User: A phenylalanine, with a methionine and a histidine nearby, marks this site on the OBG-type G domain of GTPase Obg from Mesomycoplasma hyopneumoniae.

The target sequence: ADIGLVGKPNAGKSTLLSLISNSKPKIANYEFTTLVPQLGVVKIYENSFVTADLPGLIQGASSGKGMGIIFLKHIERCRAIVHVIDFGSDNKNPIKDFIEIKSELEKFNKKLLDLNQIVIANKCDLPNFQFNLANFKRKFPKIKIIKSSLISAKQNEINIIKEKMFGLLGENQKKLEI

The starting minibinder, 67 residues long: SARERTKGILRRTQEDFRGMQRDMRRYIRQQRAAGASEAELAELERQAAGYEQITINAITELQRILQ

Structure prediction before any mutation:
């Protein structure tokens, strides 16, 4: 995969994947119905990239023996990470969620922590959003943020998200070509 | 060009698929040699097919985009 999607359950990852991907899962016909789709092909204008739901894949690998780990080793070659975090719901702490997800990524493959990253601050329509956003920006001033309410996102908003995600692939985390 | 980049992604995804298949087949052979039951082996085959289908879906979509 080119981009790994990460985030807590119910943060909006599956909504994002369904919005940006042309894939239609056959959920009723697979043993992995709660984890499908785990890969999505995203088209943005003439360009394409592959994205994967990494926490869902990691969780399946820890419970699914060696077969899931084999799958993850072949699809984990991400060049960027996209965090989907709930900033608006009551009793959510986006800073804590971000830190906990990074800890899970480190346990799986610490090289993923070195990748370019962006945060989708989801549920921007809910009351706690602005407070949480301000706190998050103060704690992590260098992290790029996209505000969204994914469940109600319009096509132009989805296209902007795709463009930002694609842009991560064009940026090397290290500009060391000298 | 965008089309050449998409062809590159397709090629990379196909390489991942073939490598994944090889490793999954090797893993199943190892489990058989270690005494896994036919029921256990059938479950591993089903899991492998599921992961293969996820990857095939991505390959199919990339091929459609290149049409």
């Amino acid at each position: 995969a080119d981009i790994g999607l990460v985030g807590k359950p119910n943060a909006g990852k599956s909504t994002l994947l369904s919005l940006i991907s042309n894939s239609k899962p056959k959920i009723a016909n697979y043993e992995f119905t709660t984890l499908v789709p785990q890969l999505g092909v995203v088209k943005i204008y003439e360009n394409s990239f592959v994205t994967a739901d990494l926490p869902g894949l990691i969780q399946g690998a820890s419970s699914g023996k060696g077969m899931g780990i084999i799958f993850l080793k072949h699809i984990e070659r991400c060049r960027a990470i996209v965090h989907v975090i709930d900033f608006g719901s009551d009793n959510k702490n986006p800073i804590k969620d971000f830190i906990e997800i990074k800890s899970e990524l480190e346990k799986f493959n610490k090289k993923l922590l070195d990748l370019n990253q962006i945060v989708i601050a989801n549920k921007c329509d809910l009351p706690n959003f602005q407070f949480n956003l301000a706190n998050f920006k103060r704690k992590f001033p260098k992290i790029k943020i996209i505000k969204s309410s994914l469940i109600s996102a319009k096509q132009n908003e989805i296209n902007i998200i795709k463009e930002k995600m694609f842009g991560l692939l064009g940026e090397n985390q290290k500009k060391l070509e000298i | 060009s965008a089309r050449e980049r998409t062809k590159g992604i397709l090629r990379r995804t196909q390489e991942d698929f073939r490598g994944m298949q090889r490793d999954m087949r090797r893993y199943i052979r190892q489990q058989r040699a270690a005494g896994a039951s036919e029921a256990e082996l059938a479950e591993l085959e089903r899991q492998a097919a599921g992961y293969e289908q996820i990857t095939i879906n991505a390959i199919t979509e990339l091929q459609r985009i290149l049409q």

How do they meet?

Advisor: All structures and outcomes here are computed from modelled interfaces, not measured. Both binder helices lie against target Met67 and Phe71. The first also reaches target His74, Arg77 and Asn47, while the second runs along target Leu39, Val41 and Lys43.

User: The starting binder is our reference. Does changing tyrosine 51 to phenylalanine, isoleucine 54 to threonine and threonine 55 to isoleucine reduce its affinity?

Advisor: No, predicted affinity stays about level, so the reference stands. On the binder's second helix, Phe51 keeps the tyrosine's contacts with target Met67, Gly68 and Phe71 and adds Pro37. Binder Thr54 gives up target Gln38 but hydrogen-bonds to the Pro37 backbone, and binder Ile55 rests against target Phe71, which threonine only grazes. Gains and losses may cancel.

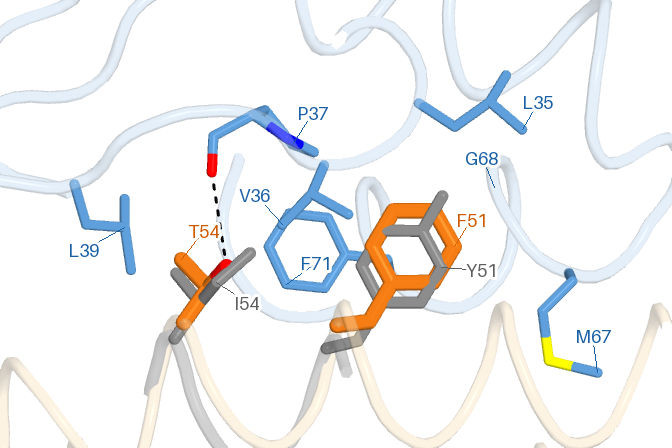
Tyrosine 51 to phenylalanine and isoleucine 54 to threonine, old side chains gray and new ones orange, with target Pro37, Leu39 and Phe71 in blue. Each close-up shows one of several predicted models, with close polar atoms joined by dashes; a bond that most other predictions lack is treated as absent in the text.

User: Rate methionine 20 to glutamine with tyrosine 27 to isoleucine: helps, hurts or neutral?

Advisor: It hurts predicted binding badly. In the reference's first helix, Met20 covers target Phe71 and His74, and Tyr27 lies on target Gly66, Met67 and Ile70. The variant cannot be placed reliably, so lost nonpolar packing is only a plausible cause.

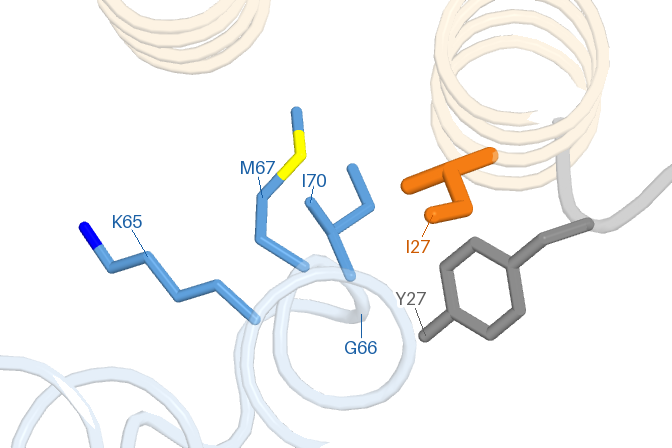
Tyrosine 27 to isoleucine, beside target Gly66, Met67 and Ile70.

User: What happens to affinity with arginine 12 to tyrosine and glutamate 61 to tyrosine?

Advisor: Predicted affinity falls. Binder Arg12's salt bridge to target Asp2 becomes a hydrogen bond from tyrosine. Binder Tyr61 spreads over target Asn22, Ser23, Val41 and Lys43 but lacks the glutamate's hydrogen bond to Asn22. The added packing apparently does not repay the polar losses.

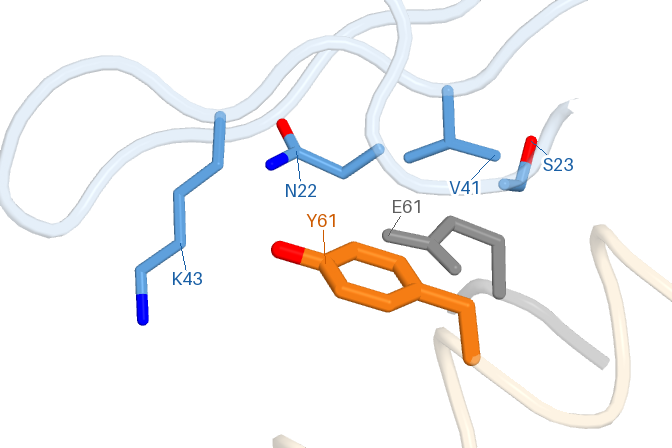
Glutamate 61 to tyrosine, with target Asn22, Ser23, Val41 and Lys43.

User: Pick the word for binding after tyrosine 51 to tryptophan and alanine 58 to isoleucine: stronger or weaker?

Advisor: Weaker, as modelled. Binder Ile58 reaches target Leu39, Val41 and Val50, where alanine only brushes Val41. However, binder Trp51 keeps target Phe71 and loses Met67 and Gly68. The larger ring may fit poorly, though neither edit is tested alone.

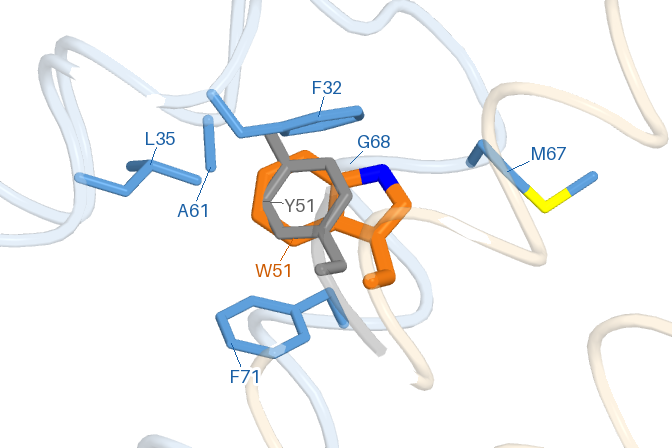
Tyrosine 51 to tryptophan, near target Met67, Gly68 and Phe71.

User: Do arginine 12 to tyrosine, aspartate 23 to serine and glutamate 61 to leucine give the target a stronger partner than the reference?

Advisor: No, a much weaker one is predicted. The original side chains make a salt bridge to target Asp2 and hydrogen bonds to target His74 and Asn22. Replacing them together may remove too much polar anchoring, but there is no dependable structure to inspect.

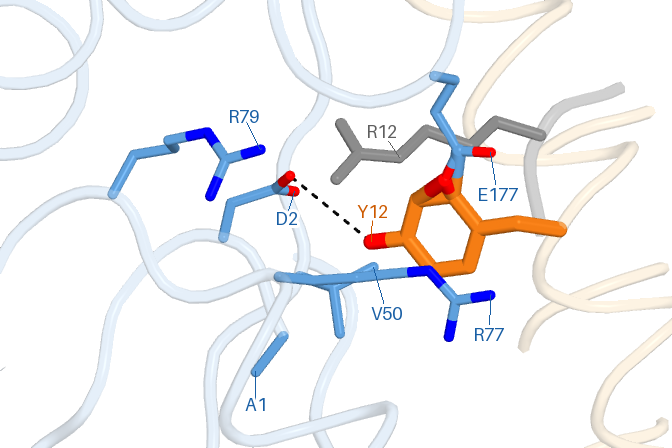
Arginine 12 to tyrosine, near target Asp2, Arg77 and Arg79.

User: True or false: aspartate 16 to glutamate, arginine 46 to tryptophan and leucine 62 to histidine cost some binding.

Advisor: True, the prediction shows a loss. Binder Glu16 keeps the salt bridge to target Arg77, His62 still meets target Val41, and binder position 46 has no lasting contact either way. Histidine may suit a nonpolar valine less than leucine does, but the contacts give no clear explanation.

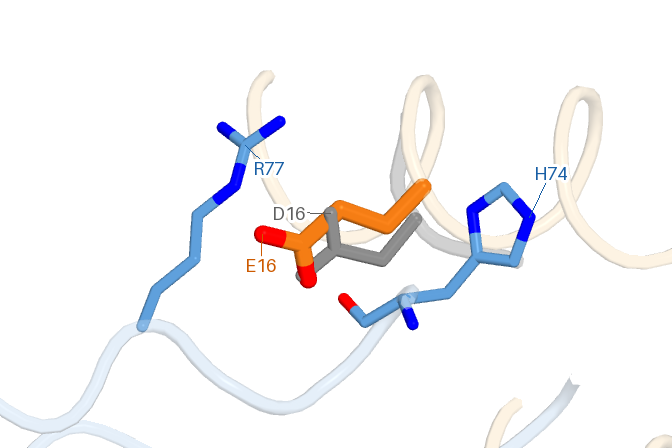
Aspartate 16 to glutamate, with target His74 and Arg77.

User: Do threonine 6 to asparagine, isoleucine 9 to valine and alanine 48 to lysine reduce affinity?

Advisor: No, they raise predicted affinity, and this variant becomes the reference. Early in the binder's first helix, Thr6 hardly reaches target Ser48, whereas Asn6 hydrogen-bonds to that serine and to the backbone of target Glu46 and Ser48. An amide can both donate and accept hydrogen bonds, which suits exposed backbone. Binder Val9 remains peripheral, and Lys48 meets target Met67 as alanine does. The asparagine is thus the likeliest contributor, though it is not isolated.

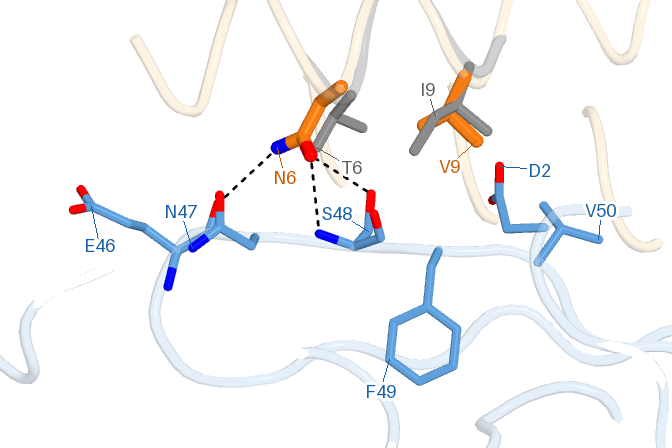
Threonine 6 to asparagine and isoleucine 9 to valine, near target Glu46, Ser48 and Val50.

User: How would you rate glutamine 30 to glutamate with glutamine 47 to glutamate?

Advisor: Neutral for predicted binding, so neither is kept. Binder position 30 stays out of steady contact, and position 47 leans on target Met67 with either side chain. Neither new charge gains a salt bridge to the target.

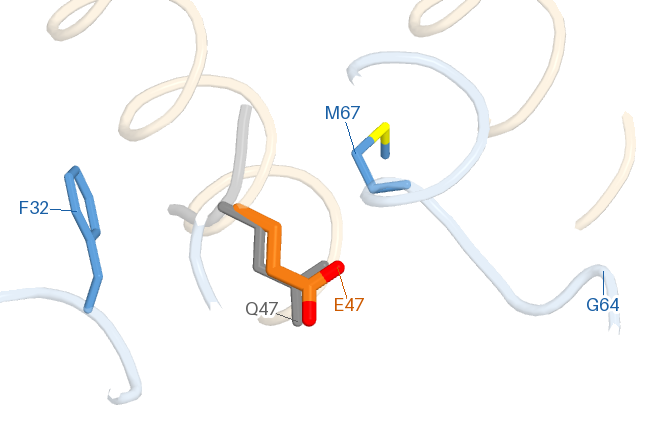
Glutamine 47 to glutamate, with target Phe32, Gly64 and Met67.

User: What becomes of affinity with tyrosine 27 to histidine, glutamate 43 to glutamine and threonine 60 to glutamate?

Advisor: Computed affinity holds about steady, and the reference is unchanged. Binder His27 loses the tyrosine's hydrogen bond to the target Gly66 backbone but still covers Met67 and Ile70, suggesting that a smaller ring can serve. Binder Gln43 and Glu60 make no persistent target contact.

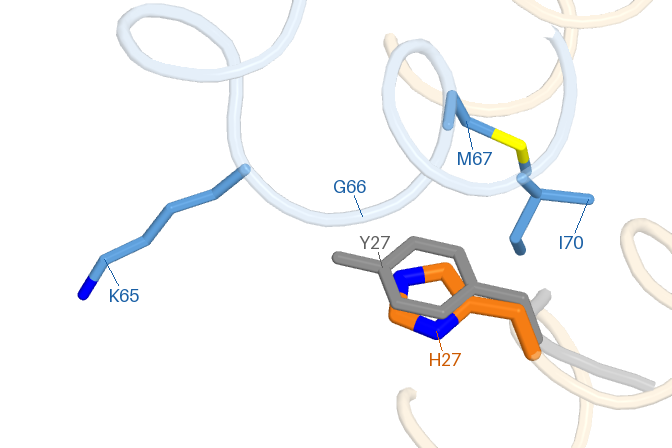
Tyrosine 27 to histidine, beside target Gly66, Met67 and Ile70.

User: Stronger or weaker with aspartate 16 to valine and aspartate 23 to tyrosine?

Advisor: Far weaker in the prediction, with no trustworthy placement of the binder. In the reference, binder Asp16 pairs with target Arg77, and binder Asp23 hydrogen-bonds to target His74. Valine and a bulky tyrosine probably match this polar patch less well than the two carboxylates.

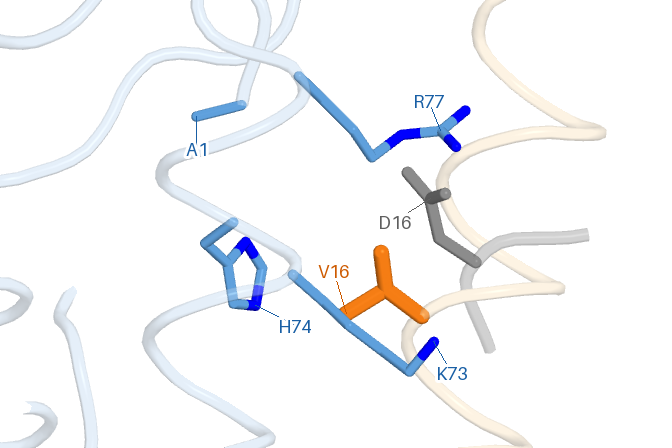
Aspartate 16 to valine, near target His74 and Arg77.

User: Could you check whether asparagine 6 to serine with lysine 48 to phenylalanine makes a stronger partner?

Advisor: It makes a weaker one, as predicted. Binder Ser6 keeps a hydrogen bond to target Ser48 but loses those to the backbone, perhaps because it is too short. Binder Phe48 only skims target Met67, which the lysine lies against. Either loss could matter.

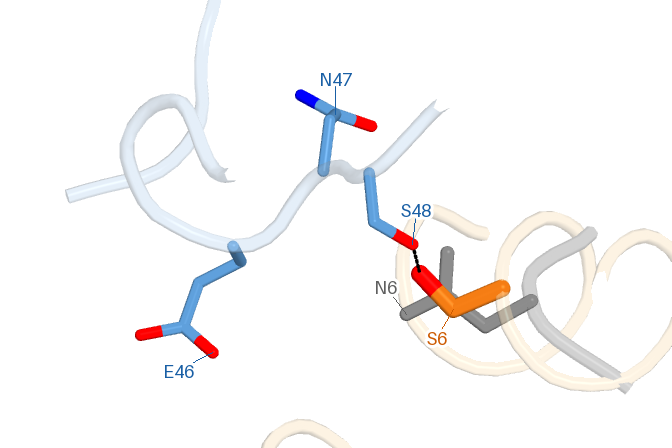
Asparagine 6 to serine, with target Glu46, Asn47 and Ser48.

User: True or false: valine 9 to lysine with methionine 24 to aspartate costs binding.

Advisor: True, much predicted binding is lost. Binder Met24 sits among target Met67, Ile70 and Phe71; aspartate retains only Ile70 of these and hydrogen-bonds to His74. Binder Lys9 stays marginal. The binder shifts and loses hydrogen bonds to target Asn47 and Ser48, possibly because burying a charge in the nonpolar patch is costly.

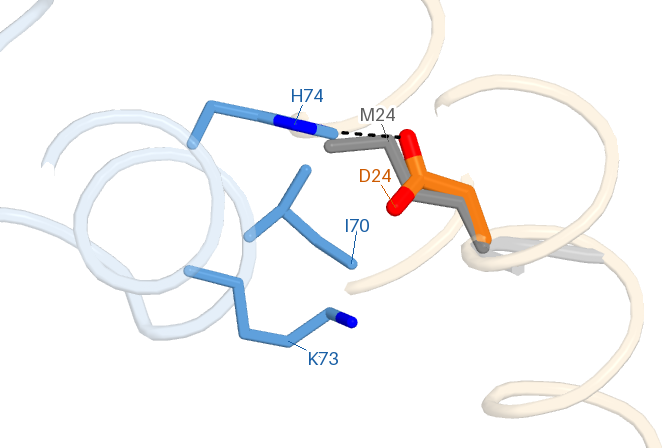
Methionine 24 to aspartate, with the old binder overlaid on the new pose near target Ile70, Lys73 and His74.

User: Does aspartate 16 to threonine with tyrosine 51 to leucine lower affinity?

Advisor: No, modelled affinity is about the same, and the reference stays. Binder Thr16 loses the salt bridge to target Arg77 but still touches His74, so that bridge seems dispensable here. Binder Leu51 gives up target Val36 and Gly68 while holding Pro37, Met67 and Phe71, suggesting that this position need not be aromatic.

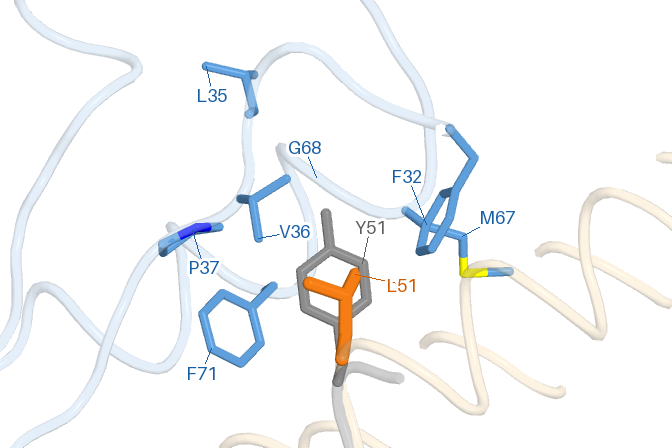
Tyrosine 51 to leucine, among target Pro37, Met67 and Phe71.

User: Rate threonine 55 to phenylalanine with threonine 60 to glutamate: helps, hurts or neutral?

Advisor: It helps predicted binding greatly, and both edits enter the reference. On the binder's second helix, Thr55 scarcely reaches target Leu39 and Phe71, while Phe55 presses against both and extends to Ile75. The ring plausibly fills nonpolar space between a target strand and helix. Binder Glu60 has no stable target contact and also appears in an earlier neutral variant, which points toward the phenylalanine without proving it.

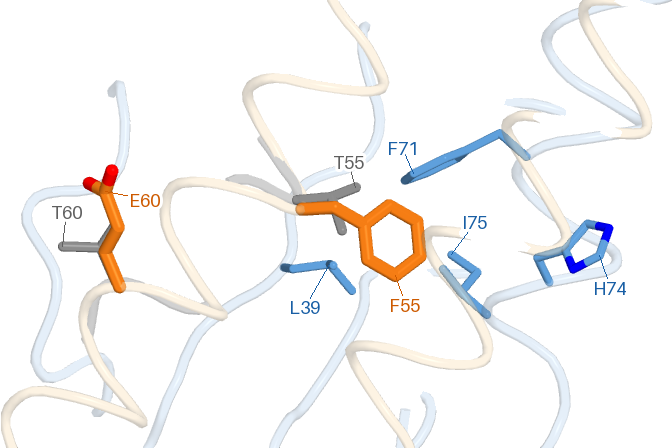
Threonine 55 to phenylalanine and threonine 60 to glutamate, with target Leu39, Phe71 and Ile75.

User: What happens to affinity with arginine 5 to tyrosine and methionine 24 to arginine?

Advisor: Predicted affinity falls sharply. Binder Tyr5 trades the hydrogen bond to target Asn47 for one to Arg79 and contact with Phe166. Binder Arg24 reaches target Met67 and Ile70, hydrogen-bonding to the Met67 backbone, but leaves Phe71. As with aspartate, a charge seems ill suited here.

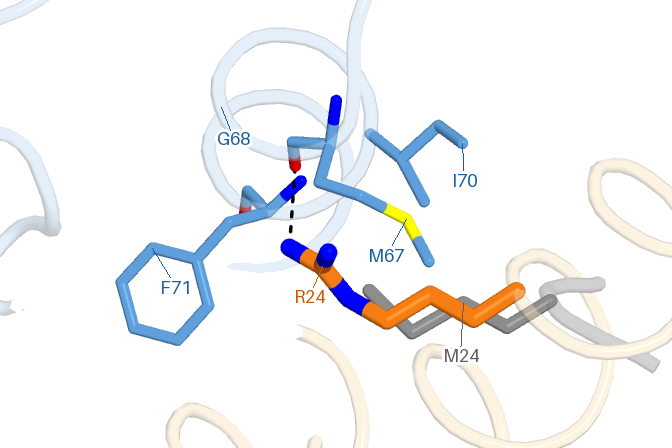
Methionine 24 to arginine, beside target Met67, Ile70 and Phe71.

User: Which word fits methionine 24 to threonine with tyrosine 51 to serine: stronger or weaker?

Advisor: Weaker, by prediction. Binder Thr24 keeps the methionine's partners, but the small, polar Ser51 loses target Met67 and Gly68. Binder Ile54 and Phe55 also come away from target Phe71. Shrinking both side chains probably loosens the nonpolar core.

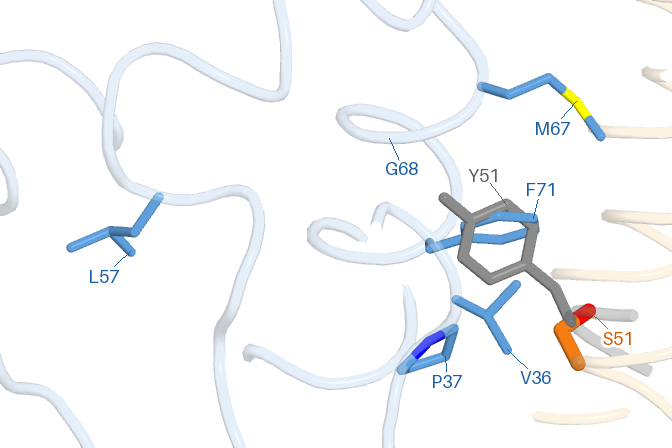
Tyrosine 51 to serine, near target Pro37, Met67 and Phe71.

User: Do methionine 20 to threonine and methionine 24 to tyrosine give the target a stronger partner?

Advisor: No, a far weaker one is expected. Binder Thr20 still touches target His74, and binder Tyr24 meets target Met67 and Ile70, with a hydrogen bond to the Met67 backbone. Both lose target Phe71, which flexible methionines may wrap better than a short side chain or a rigid ring can.

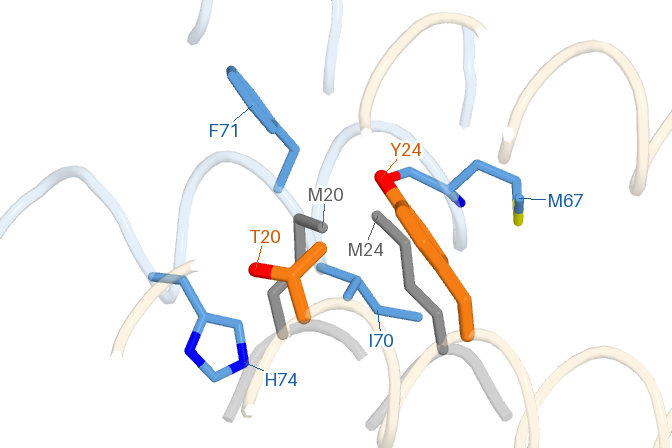
Methionine 24 to tyrosine and methionine 20 to threonine, with target Met67, Ile70, Phe71 and His74.

User: Which design comes out best overall?

Advisor: The one carrying threonine 6 to asparagine, isoleucine 9 to valine, alanine 48 to lysine, threonine 55 to phenylalanine and threonine 60 to glutamate. It is predicted to bind far better than the start, with a confidently modelled interface.

Its sequence: SARERNKGVLRRTQEDFRGMQRDMRRYIRQQRAAGASEAELAELERQKAGYEQIFINAIEELQRILQ

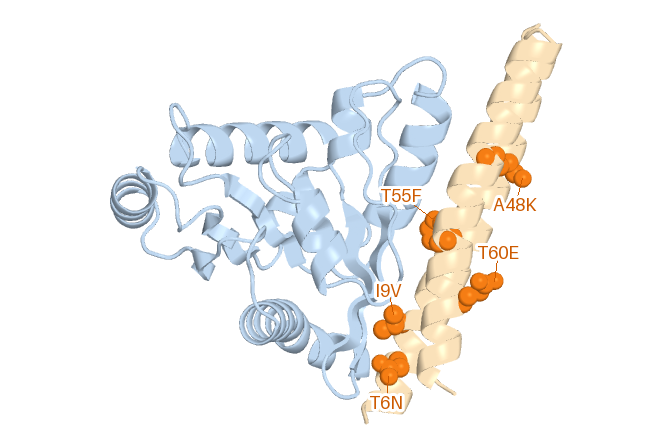
The final complex, with the target pale blue, the binder pale orange and side chains that differ from the start as orange spheres.

User: What does this target want from a binder?

Advisor: The predictions favor a nonpolar core around target Met67 and Phe71. On the binder, that means methionines at 20 and 24, a ring at 27, tyrosine, phenylalanine or leucine at 51, and phenylalanine at 55 reaching target Leu39 and Ile75.

Around the core they favor polar anchors: binder Asn6 for the backbone of target Glu46 and Ser48, Arg12 for target Asp2, Asp23 for target His74, and Glu61 for target Asn22.

Because the edits come in groups, these preferences are inferences. The predictions argue against a charge or tyrosine at binder position 24, polar replacements at 20, tryptophan or serine at 51, and removing several polar anchors at once.